# Recognition of thioredoxin by an antibody Fv

The starting design is an antibody Fv set against thioredoxin, with residues numbered sequentially along each chain.

Target: MKFEQPDDIQLDGLAERLDGLEETWGNALEKNLIEMNLDPNLKHSVIFIDNLETRVFCCEECDHWRRVEIRVYNEIADRKMCEDCDENY

Starting design: VH: QVQLLESGAELARPGASVKLSCKASGYKFTYYAMQWVRQRPGQGLEWIGAIIPKIGEIRYSQKFKGKATLTADTSSSTASMQLSSLASEDSAVYYCARGYGYADYWGQGTSVTVSS VL: DIQMTQSPSSLSASLGGKVTITCKANQDLYNNIAWYQHKPGKGPRLLIYYASKLASGISSRFSGSGSGRDYSFSISNLEPEDAATYYCLQLVSYPLTFGGGTKLEIK

The predicted pose of the binder on its target:
């Protein structure tokens, strides 16, 4: 059970817990997966990561968890970031 | 029910570009990633990249950055891969495959032959 | 990139027999590995996921095991249709990487 992929309800719940946090990617995922009784090793699964990242992401510029809808591509940094960080370029 | 129909075989000259298409049916196109894998003659499977149509996120193998360009058109449920600056080593069978991480449905393969 | 060393590269076996194929990764996979069957003229077919789980509709003659960096895949009671090339695939990080493949011939 713990090694199975979360369903959409679990992913939505996890995304709600993550949105707005200022924590590193690994720490935020480990803590919140454990609190939801999910296997923390899900963070080593591209299936889990890609499904979660259709909802939220951890901005590489500021370490804030944000909704994917504000994720943008920055041509100067050649990577994706949140809109707030993008505005600083 | 789930079907991935790939475009037909391609014959191209060195330096040309081709665009391969993968028409999806039988599922909600934006619910799954679409992956691309190739097999050169006598070689194993090589992962090229993946696109997440819902958000337009693309992953590339470093080997294929600049060679392959992945796109998705949600209105036609079609994923496409453009191969540029073709060389003889790009001759292969190219597969599209549905799924995040492992793929559960695969296209039939598109043969690309690059000859002078 | 995660490197997958699959062995052997080819093998030949008798009907009704059993074969075992291995994949070794250069880092822990946490069971995030799948096994595929590939026959000429067809797309690959998923057999095993999450190291040991059978994909839908796949015979229990196929099995997977392992942990950490070392994983195995076995076929028991070999049938003629098992002649194919088999691949492992790591699912831990991008780029996804296949093992080099194992071509199985049935005598």
């Amino acid at each position: 059970m713990k090694f199975e992929q979360p369903d959409d309800i679990q992913l939505d719940g996890l995304a709600e817990r993550l949105d707005g946090l200022e924590e590193t990617w690994g720490n935020a995922l480990e803590k919140n997966l454990i609190e939801m009784n999910l296997d923390p090793n899900l963070k080593h699964s591209v299936i889990f990561i890609d499904n979660l990242e259709t909802r939220v992401f951890c901005c590489e510029e500021c370490d804030h968890w944000r909704r994917v809808e504000i994720r943008v591509y920055n041509e100067i940094a050649d990577r994706k970031m949140c809109e707030d960080c993008d505005e600083n370029y | 029910q789930v079907q991935l129909l790939e475009s037909g075989a391609e014959l191209a000259r060195p330096g040309a570009s081709v665009k391969l298409s993968c028409k999806a049916s039988g599922y909600k196109f934006t619910y799954y990633a679409m992956q691309w894998v190739r097999q050169r003659p006598g070689q194993g499977l090589e992962w090229i990249g993946a696109i997440i149509p819902k958000i337009g996120e693309i992953r590339y193998s470093q080997k294929f950055k600049g060679k392959a360009t992945l796109t998705a058109d949600t209105s036609s449920s079609t994923a496409s891969m453009q191969l540029s600056s073709l060389a003889s080593e790009d001759s292969a069978v190219y597969y599209c495959a549905r799924g995040y991480g492992y793929a559960d449905y695969w296209g039939q393969g598109t043969s690309v032959t690059v000859s002078s | 990139d995660i490197q997958m060393t699959q062995s052997p590269s080819s093998l030949s076996a008798s009907l009704g027999g059993k074969v075992t194929i291995t994949c070794k990764a250069n880092q822990d996979l946490y069971n995030n590995i799948a096994w595929y069957q590939h026959k000429p003229g067809k797309g690959p077919r998923l057999l095993i996921y999450y190291a040991s789980k059978l994909a839908s509709g796949i015979s229990s003659r196929f099995s997977g095991s392992g942990s950490g960096r070392d994983y195995s895949f076995s076929i028991s009671n070999l049938e003629p249709e098992d002649a194919a090339t088999y691949y492992c695939l790591q699912l831990v990080s991008y780029p996804l990487t296949f093992g080099g493949g194992t071509k199985l011939e049935i005598k």

All structures and binding effects described here are model predictions, not experimental findings.

The Fv cradles a helical stretch of the target. Light-chain Y30, N32 and V92 meet it around H44, the backbone of light-chain L91 hydrogen-bonds to that of V46, and heavy-chain Y100 and Y102 cover I47. Heavy-chain R59 and E57 form salt bridges on one flank, while light-chain Y50 and K53 reach the target's N-terminal loop on the other. The starting design is the first running best.

## The light-chain loops around H44 and D50

The first variant makes two light-chain replacements, K to R at position 53 and S to N at position 93. Predicted affinity falls sharply. K53 forms a salt bridge with target E4, and S93 only grazes V46. Arginine keeps the charge, yet no reliable complex emerges, and the old contacts do not explain why.

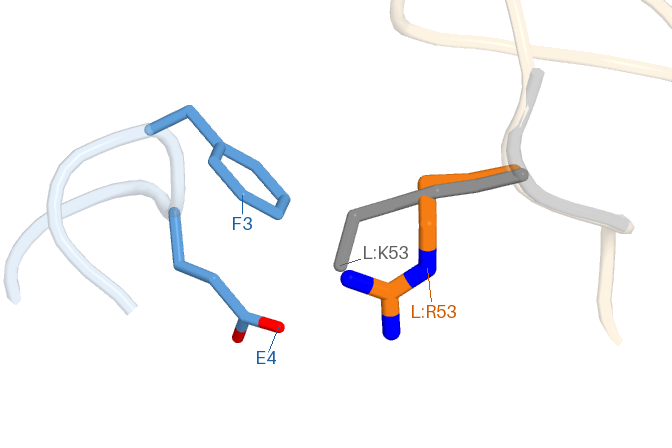
Light-chain K53R overlaid on the earlier complex near target F3 and E4, with the old side chain gray, the new one orange and target residues blue. Throughout, dashed lines are the polar contacts of just the one model drawn; the text goes by what most predictions agree on, which may be fewer bonds.

Heavy-chain K to R at position 54, with light-chain N to T at position 32, is predicted to be strongly deleterious. K54 hardly reaches target T54, whereas N32 hydrogen-bonds to the H44 backbone and rests against S45. The shorter threonine may miss that bond, but the variant's placement is too uncertain to tell.

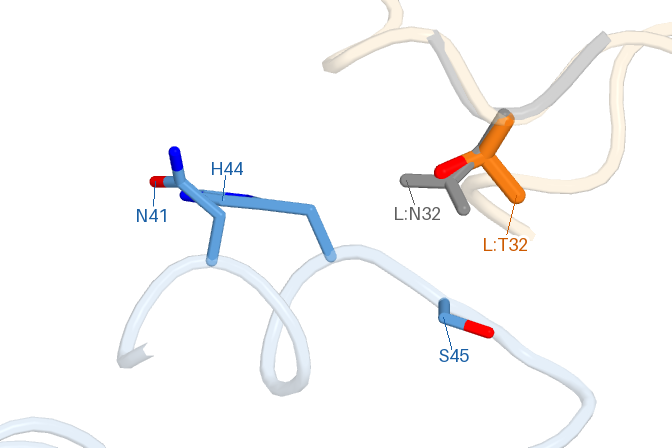
Light-chain N32T overlaid on the earlier complex beside target N41, H44 and S45.

With light-chain Y to N at position 30 and V to S at position 92, the Fv is predicted to bind far worse. Both original residues lie against target H44, and Y30 also covers N41. No dependable arrangement is found, perhaps because smaller polar side chains leave the histidine ring uncovered.

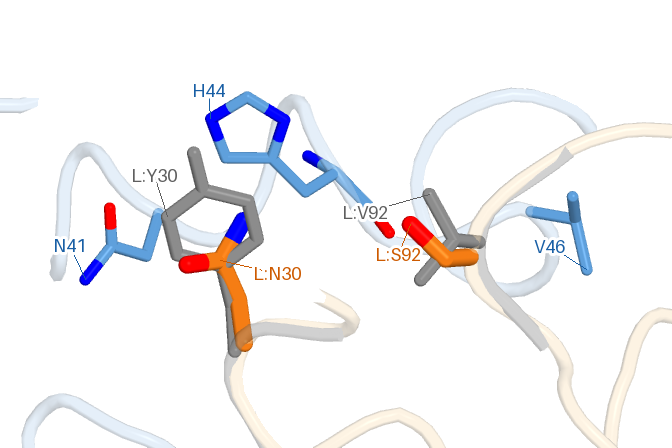
Light-chain Y30N and V92S overlaid on the earlier complex near target N41, H44 and V46.

A variant combining heavy-chain G to A at position 56 with light-chain Y to R at position 94 underperforms in silico. G56 has no lasting target contact, while Y94 lies over V46 and D50 and hydrogen-bonds to the latter. Arginine could in principle pair with D50, but the model settles on no clear complex.

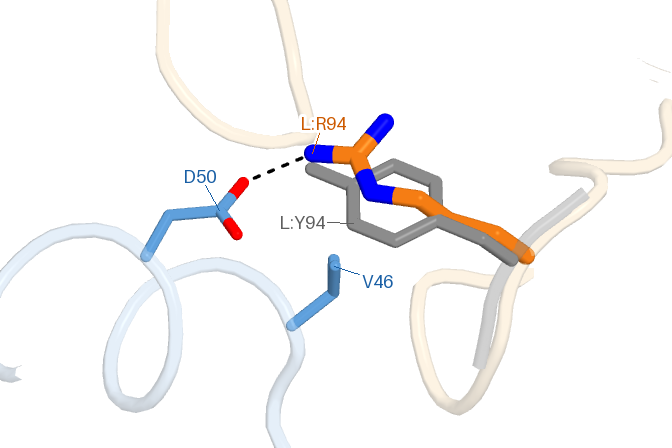
Light-chain Y94R with target V46 and D50.

Light-chain N to P at position 32 and Y to K at position 50 together make predicted affinity decrease steeply. They remove the side chain bonded to the target's H44 backbone and the ring against F3. The binding geometry becomes uncertain; proline may distort its loop, and lysine may be a poor partner for phenylalanine.

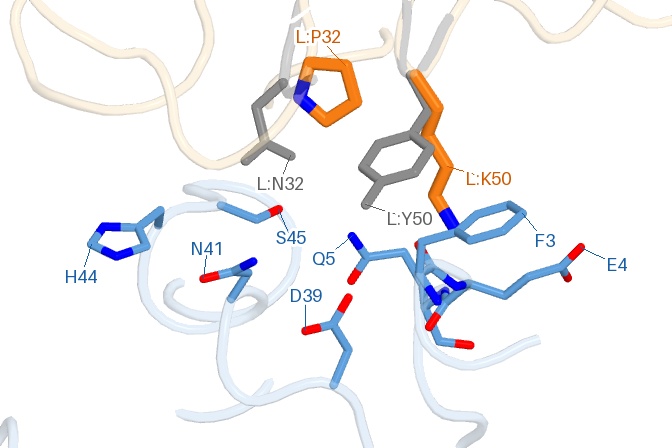
Light-chain Y50K and N32P overlaid on the earlier complex near target F3, N41 and H44.

Replacing light-chain Y to R at position 30 and Y to V at position 94 is predicted to be highly deleterious. The rings covering target H44 and V46 disappear together, along with a hydrogen bond to D50. With no trustworthy complex, their separate costs are unknown.

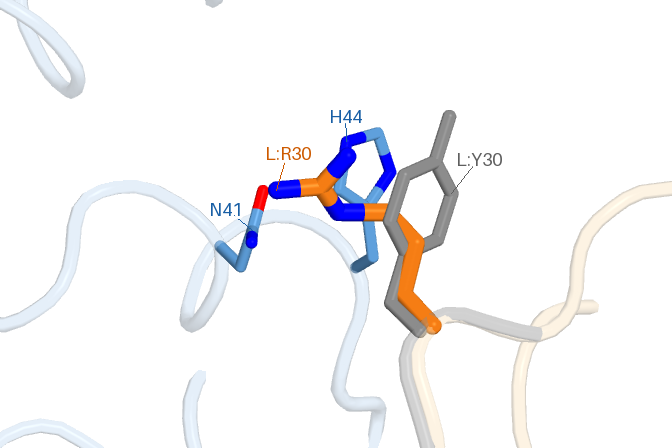
Light-chain Y30R overlaid on the earlier complex beside target N41 and H44.

The next variant has light-chain N to V at position 32 and K to N at position 53. Predicted affinity rises. V32 trades the backbone hydrogen bond for packing against target N41, H44 and S45, and N53 gives up the E4 salt bridge, just brushing K2.

The Fv also shifts: heavy-chain Y100 leaves I47, D50 and N51, heavy-chain Y31 reaches T54 and R55, and heavy-chain Y32 bonds to D8. Threonine has a similar shape to valine, so a fully nonpolar side chain may suit position 32, though neither replacement is tested alone. Both enter the running best.

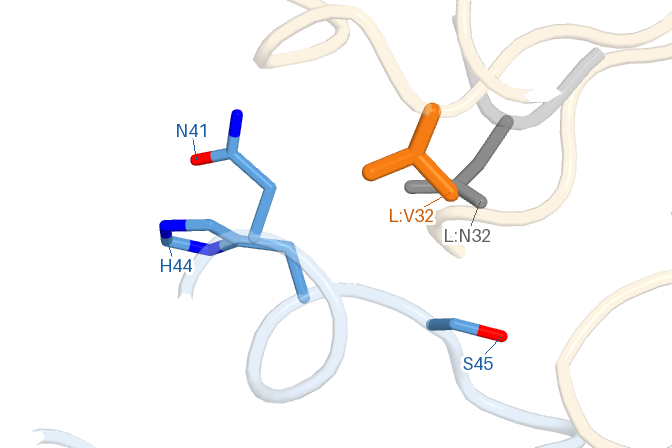
Light-chain N32V with target N41, H44 and S45.

## The N-terminal loop and the helix at V46

Heavy-chain G to K at position 101, with A to L at position 103, is predicted to be beneficial. G101 offers a backbone hydrogen bond to target S45; K101 instead lies along Q5 and D7, where the acidic surroundings plausibly welcome its charge. L103, like the alanine, only skims I47.

Light-chain Y50 gains contacts with F3 and D39 and heavy-chain I55 with V68, while heavy-chain contacts with I47, N51 and T54 are lost. This variant becomes the running best.

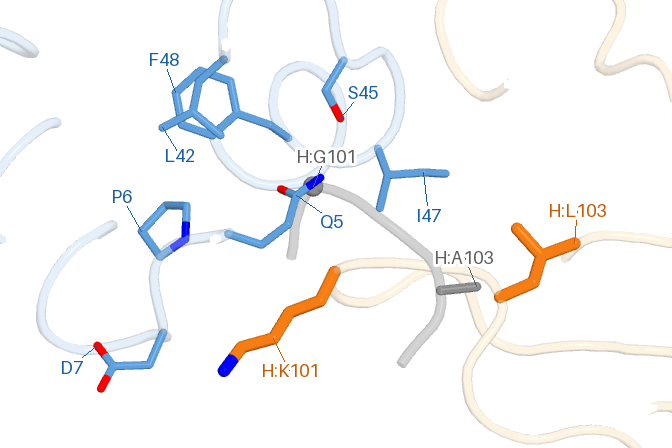
Heavy-chain G101K and A103L among target Q5, D7, S45 and I47.

Light-chain Y to W at position 50 and L to I at position 91 are predicted to be neutral together. Tryptophan keeps the contact with target F3 and the bond to D39, and spreads onto N41 and L42 without evident reward. I91 preserves the V46 backbone bond and the packing against I47. The running best is unchanged.

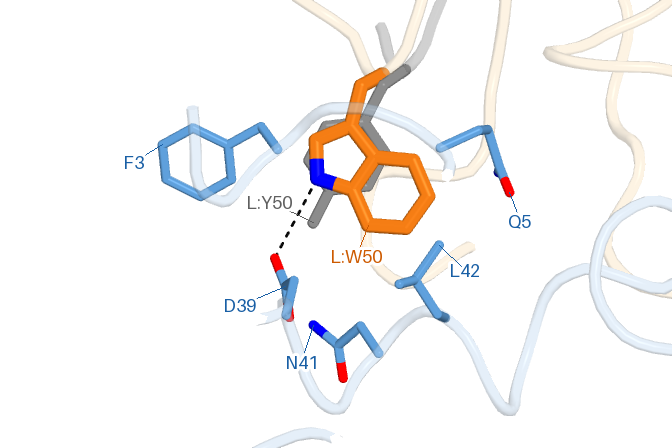
Light-chain Y50W with target F3, D39, N41 and L42.

When heavy-chain R to D at position 59 accompanies light-chain L to P at position 91, predicted affinity drops greatly. The complex cannot be placed reliably, and either replacement could be responsible. Aspartate would turn the salt bridge with target D50 into repulsion, and proline could bend the backbone that bonds to V46.

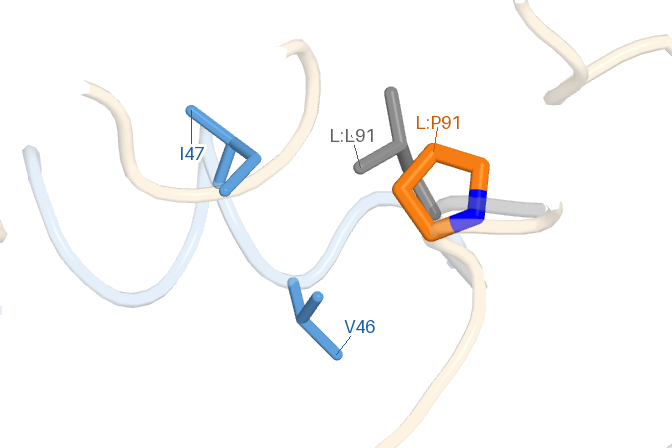
Light-chain L91P overlaid on the earlier complex beside target V46 and I47.

The variant with heavy-chain I to N at position 55 and light-chain Y to T at position 30 is predicted to bind worse. N55 loses the hydrophobic contact with target V68, and T30 still meets H44 but offers less surface. Light-chain Y50 also releases D39. New heavy-chain contacts with D8, L11 and D12 apparently fail to compensate.

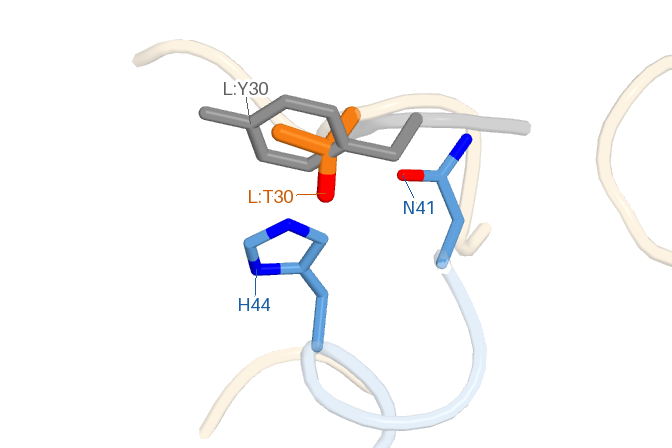
Light-chain Y30T with target N41 and H44.

Two light-chain replacements, Y to R at position 50 and Y to F at position 94, underperform badly in silico. Phenylalanine lacks the hydroxyl that bonds to target D50, and arginine displaces the ring beside F3. No credible complex is obtained. Lysine at position 50 also accompanied a large loss, hinting that this site prefers an aromatic residue.

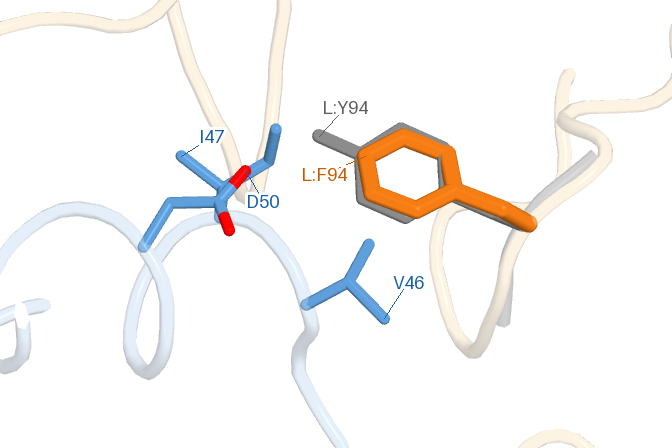
Light-chain Y94F overlaid on the earlier complex near target V46, I47 and D50.

Predicted affinity holds steady with light-chain N to S at position 53 and L to I at position 91. N53 now hydrogen-bonds to the target's F3 backbone; serine loses that bond, which therefore seems dispensable, and heavy-chain I55 slips off V68. I91 again reproduces the leucine's contacts. Neither replacement is kept.

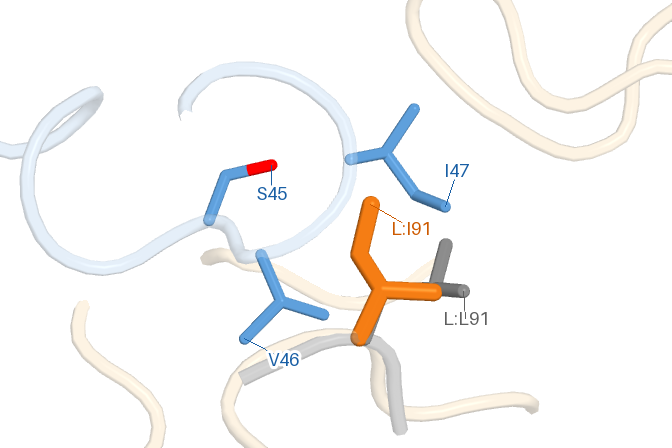
Light-chain L91I with target S45, V46 and I47.

Heavy-chain I to V at position 55, paired with light-chain L to H at position 91, is also predicted to be neutral. V55 only brushes target V68 and its neighbours. H91 retains the V46 and I47 contacts and adds a hydrogen bond to S45. Heavy-chain Y100 gains bonds to D7 and D8 while the light chain loses F3 and D39, so the changes may cancel. The running best stands.

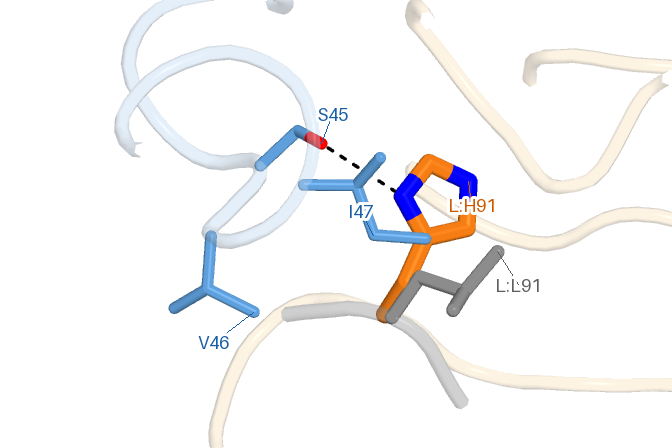
Light-chain L91H with target S45, V46 and I47.

## The heavy-chain loops and their light-chain neighbours

With heavy-chain I to L at position 52 and light-chain V to I at position 92, predicted affinity is essentially unchanged. L52 sits against target D50 as isoleucine does, and I92 firms up a marginal contact with H44. Both sites appear to tolerate a similar hydrophobic residue, and the variant is set aside.

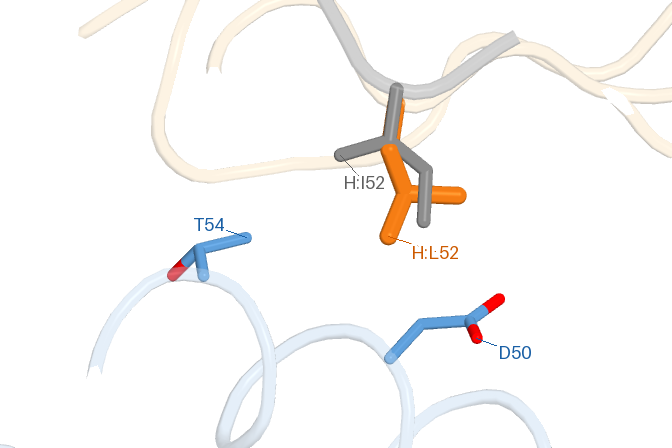
Heavy-chain I52L with target D50 and T54.

Heavy-chain Y to H at position 100 and light-chain Y to V at position 94 are jointly predicted to be neutral. H100 exchanges the tyrosine's contacts with target D8 for a backbone hydrogen bond to Q5. V94 keeps V46 but loses D50, so that hydrogen bond is evidently not essential in this setting. The running best keeps both tyrosines.

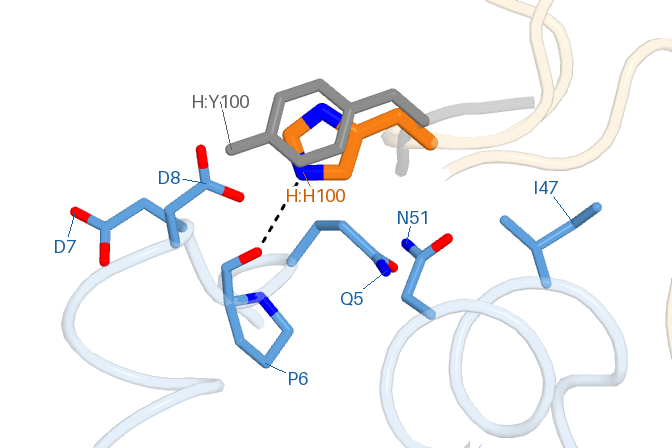
Heavy-chain Y100H near target Q5, P6, D7 and D8.

A variant with heavy-chain Y to A at position 102 and light-chain S to E at position 93 outperforms the running best in silico and replaces it. Y102 rests on target Q5, whereas A102 merely grazes I47; E93 stays at the fringe of V46. Heavy-chain Y100 moves onto Q5, G99 bonds to N51 through its backbone, and K54 meets target T54, although light-chain Y50 releases D39. Removing the ring may let the loop settle, but glutamate's share is unknown.

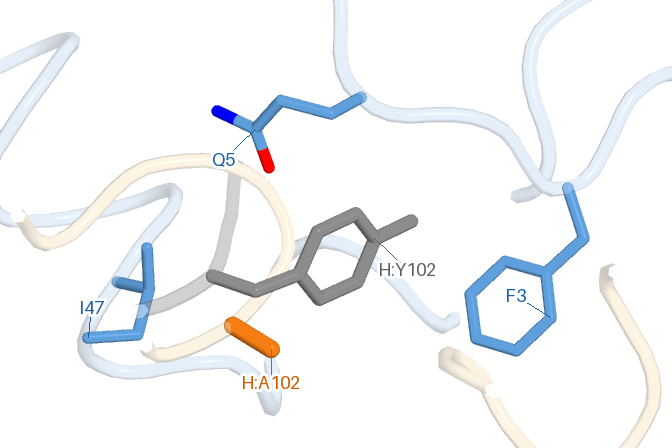
Heavy-chain Y102A with target F3, Q5 and I47.

Heavy-chain Y to T at position 100, with light-chain Y to Q at position 30, is predicted to bind much worse. Y100 covers target Q5 and bonds to the P6 backbone; T100 makes only glancing contact with I47, F48 and N51. Q30 still meets H44, but light-chain contacts with F3 and E4 are lost. Given the tolerance of histidine, position 100 may need a ring.

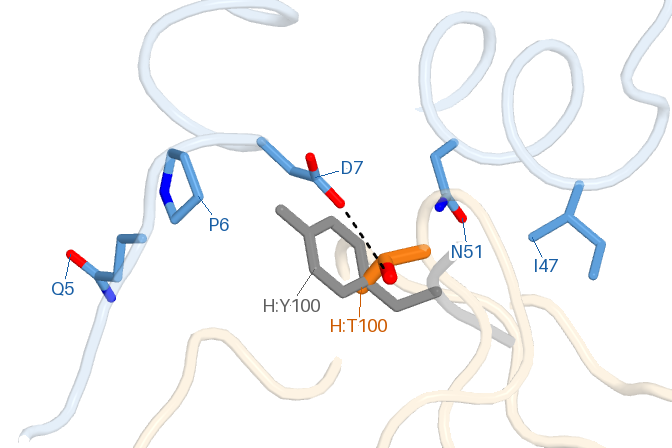
Heavy-chain Y100T near target Q5, P6, I47 and N51.

## The interface as a whole

The best design carries light-chain V32, N53 and E93 and heavy-chain K101, A102 and L103. It is predicted to bind far better than the start, with a confidently modelled interface.

Final design: VH: QVQLLESGAELARPGASVKLSCKASGYKFTYYAMQWVRQRPGQGLEWIGAIIPKIGEIRYSQKFKGKATLTADTSSSTASMQLSSLASEDSAVYYCARGYKALDYWGQGTSVTVSS VL: DIQMTQSPSSLSASLGGKVTITCKANQDLYNVIAWYQHKPGKGPRLLIYYASNLASGISSRFSGSGSGRDYSFSISNLEPEDAATYYCLQLVEYPLTFGGGTKLEIK

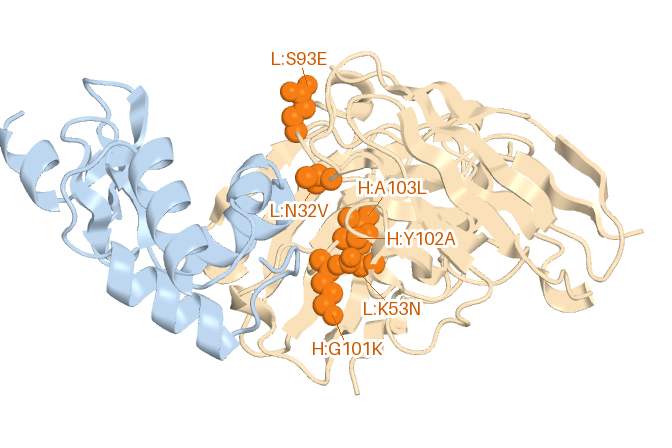
The final complex, with the target pale blue, the binder pale orange and side chains that differ from the start as orange spheres.

Because replacements come in pairs, preferences at single positions remain inferences. Along the target's helix, the predictions favor tyrosine at light-chain 30 and valine at light-chain 32 against H44. They favor an intact backbone bond from light-chain 91 to V46, with leucine, isoleucine or histidine all accepted. Heavy-chain R59 and light-chain Y94 hold D50, though the tyrosine can be spared in one setting. Further out, heavy-chain I55 meets V68, and heavy-chain E57 pairs with R71 and K80.

At the target's N-terminal loop, the predictions favor aromatic rings at light-chain 50 and heavy-chain 100, lysine at heavy-chain 101, a small residue at heavy-chain 102 and a short polar one at light-chain 53. They argue against proline at light-chain 32 or 91, a basic residue at light-chain 50, an acid facing D50, and giving up the ring at light-chain 30. Added contacts alone do not ensure higher predicted affinity.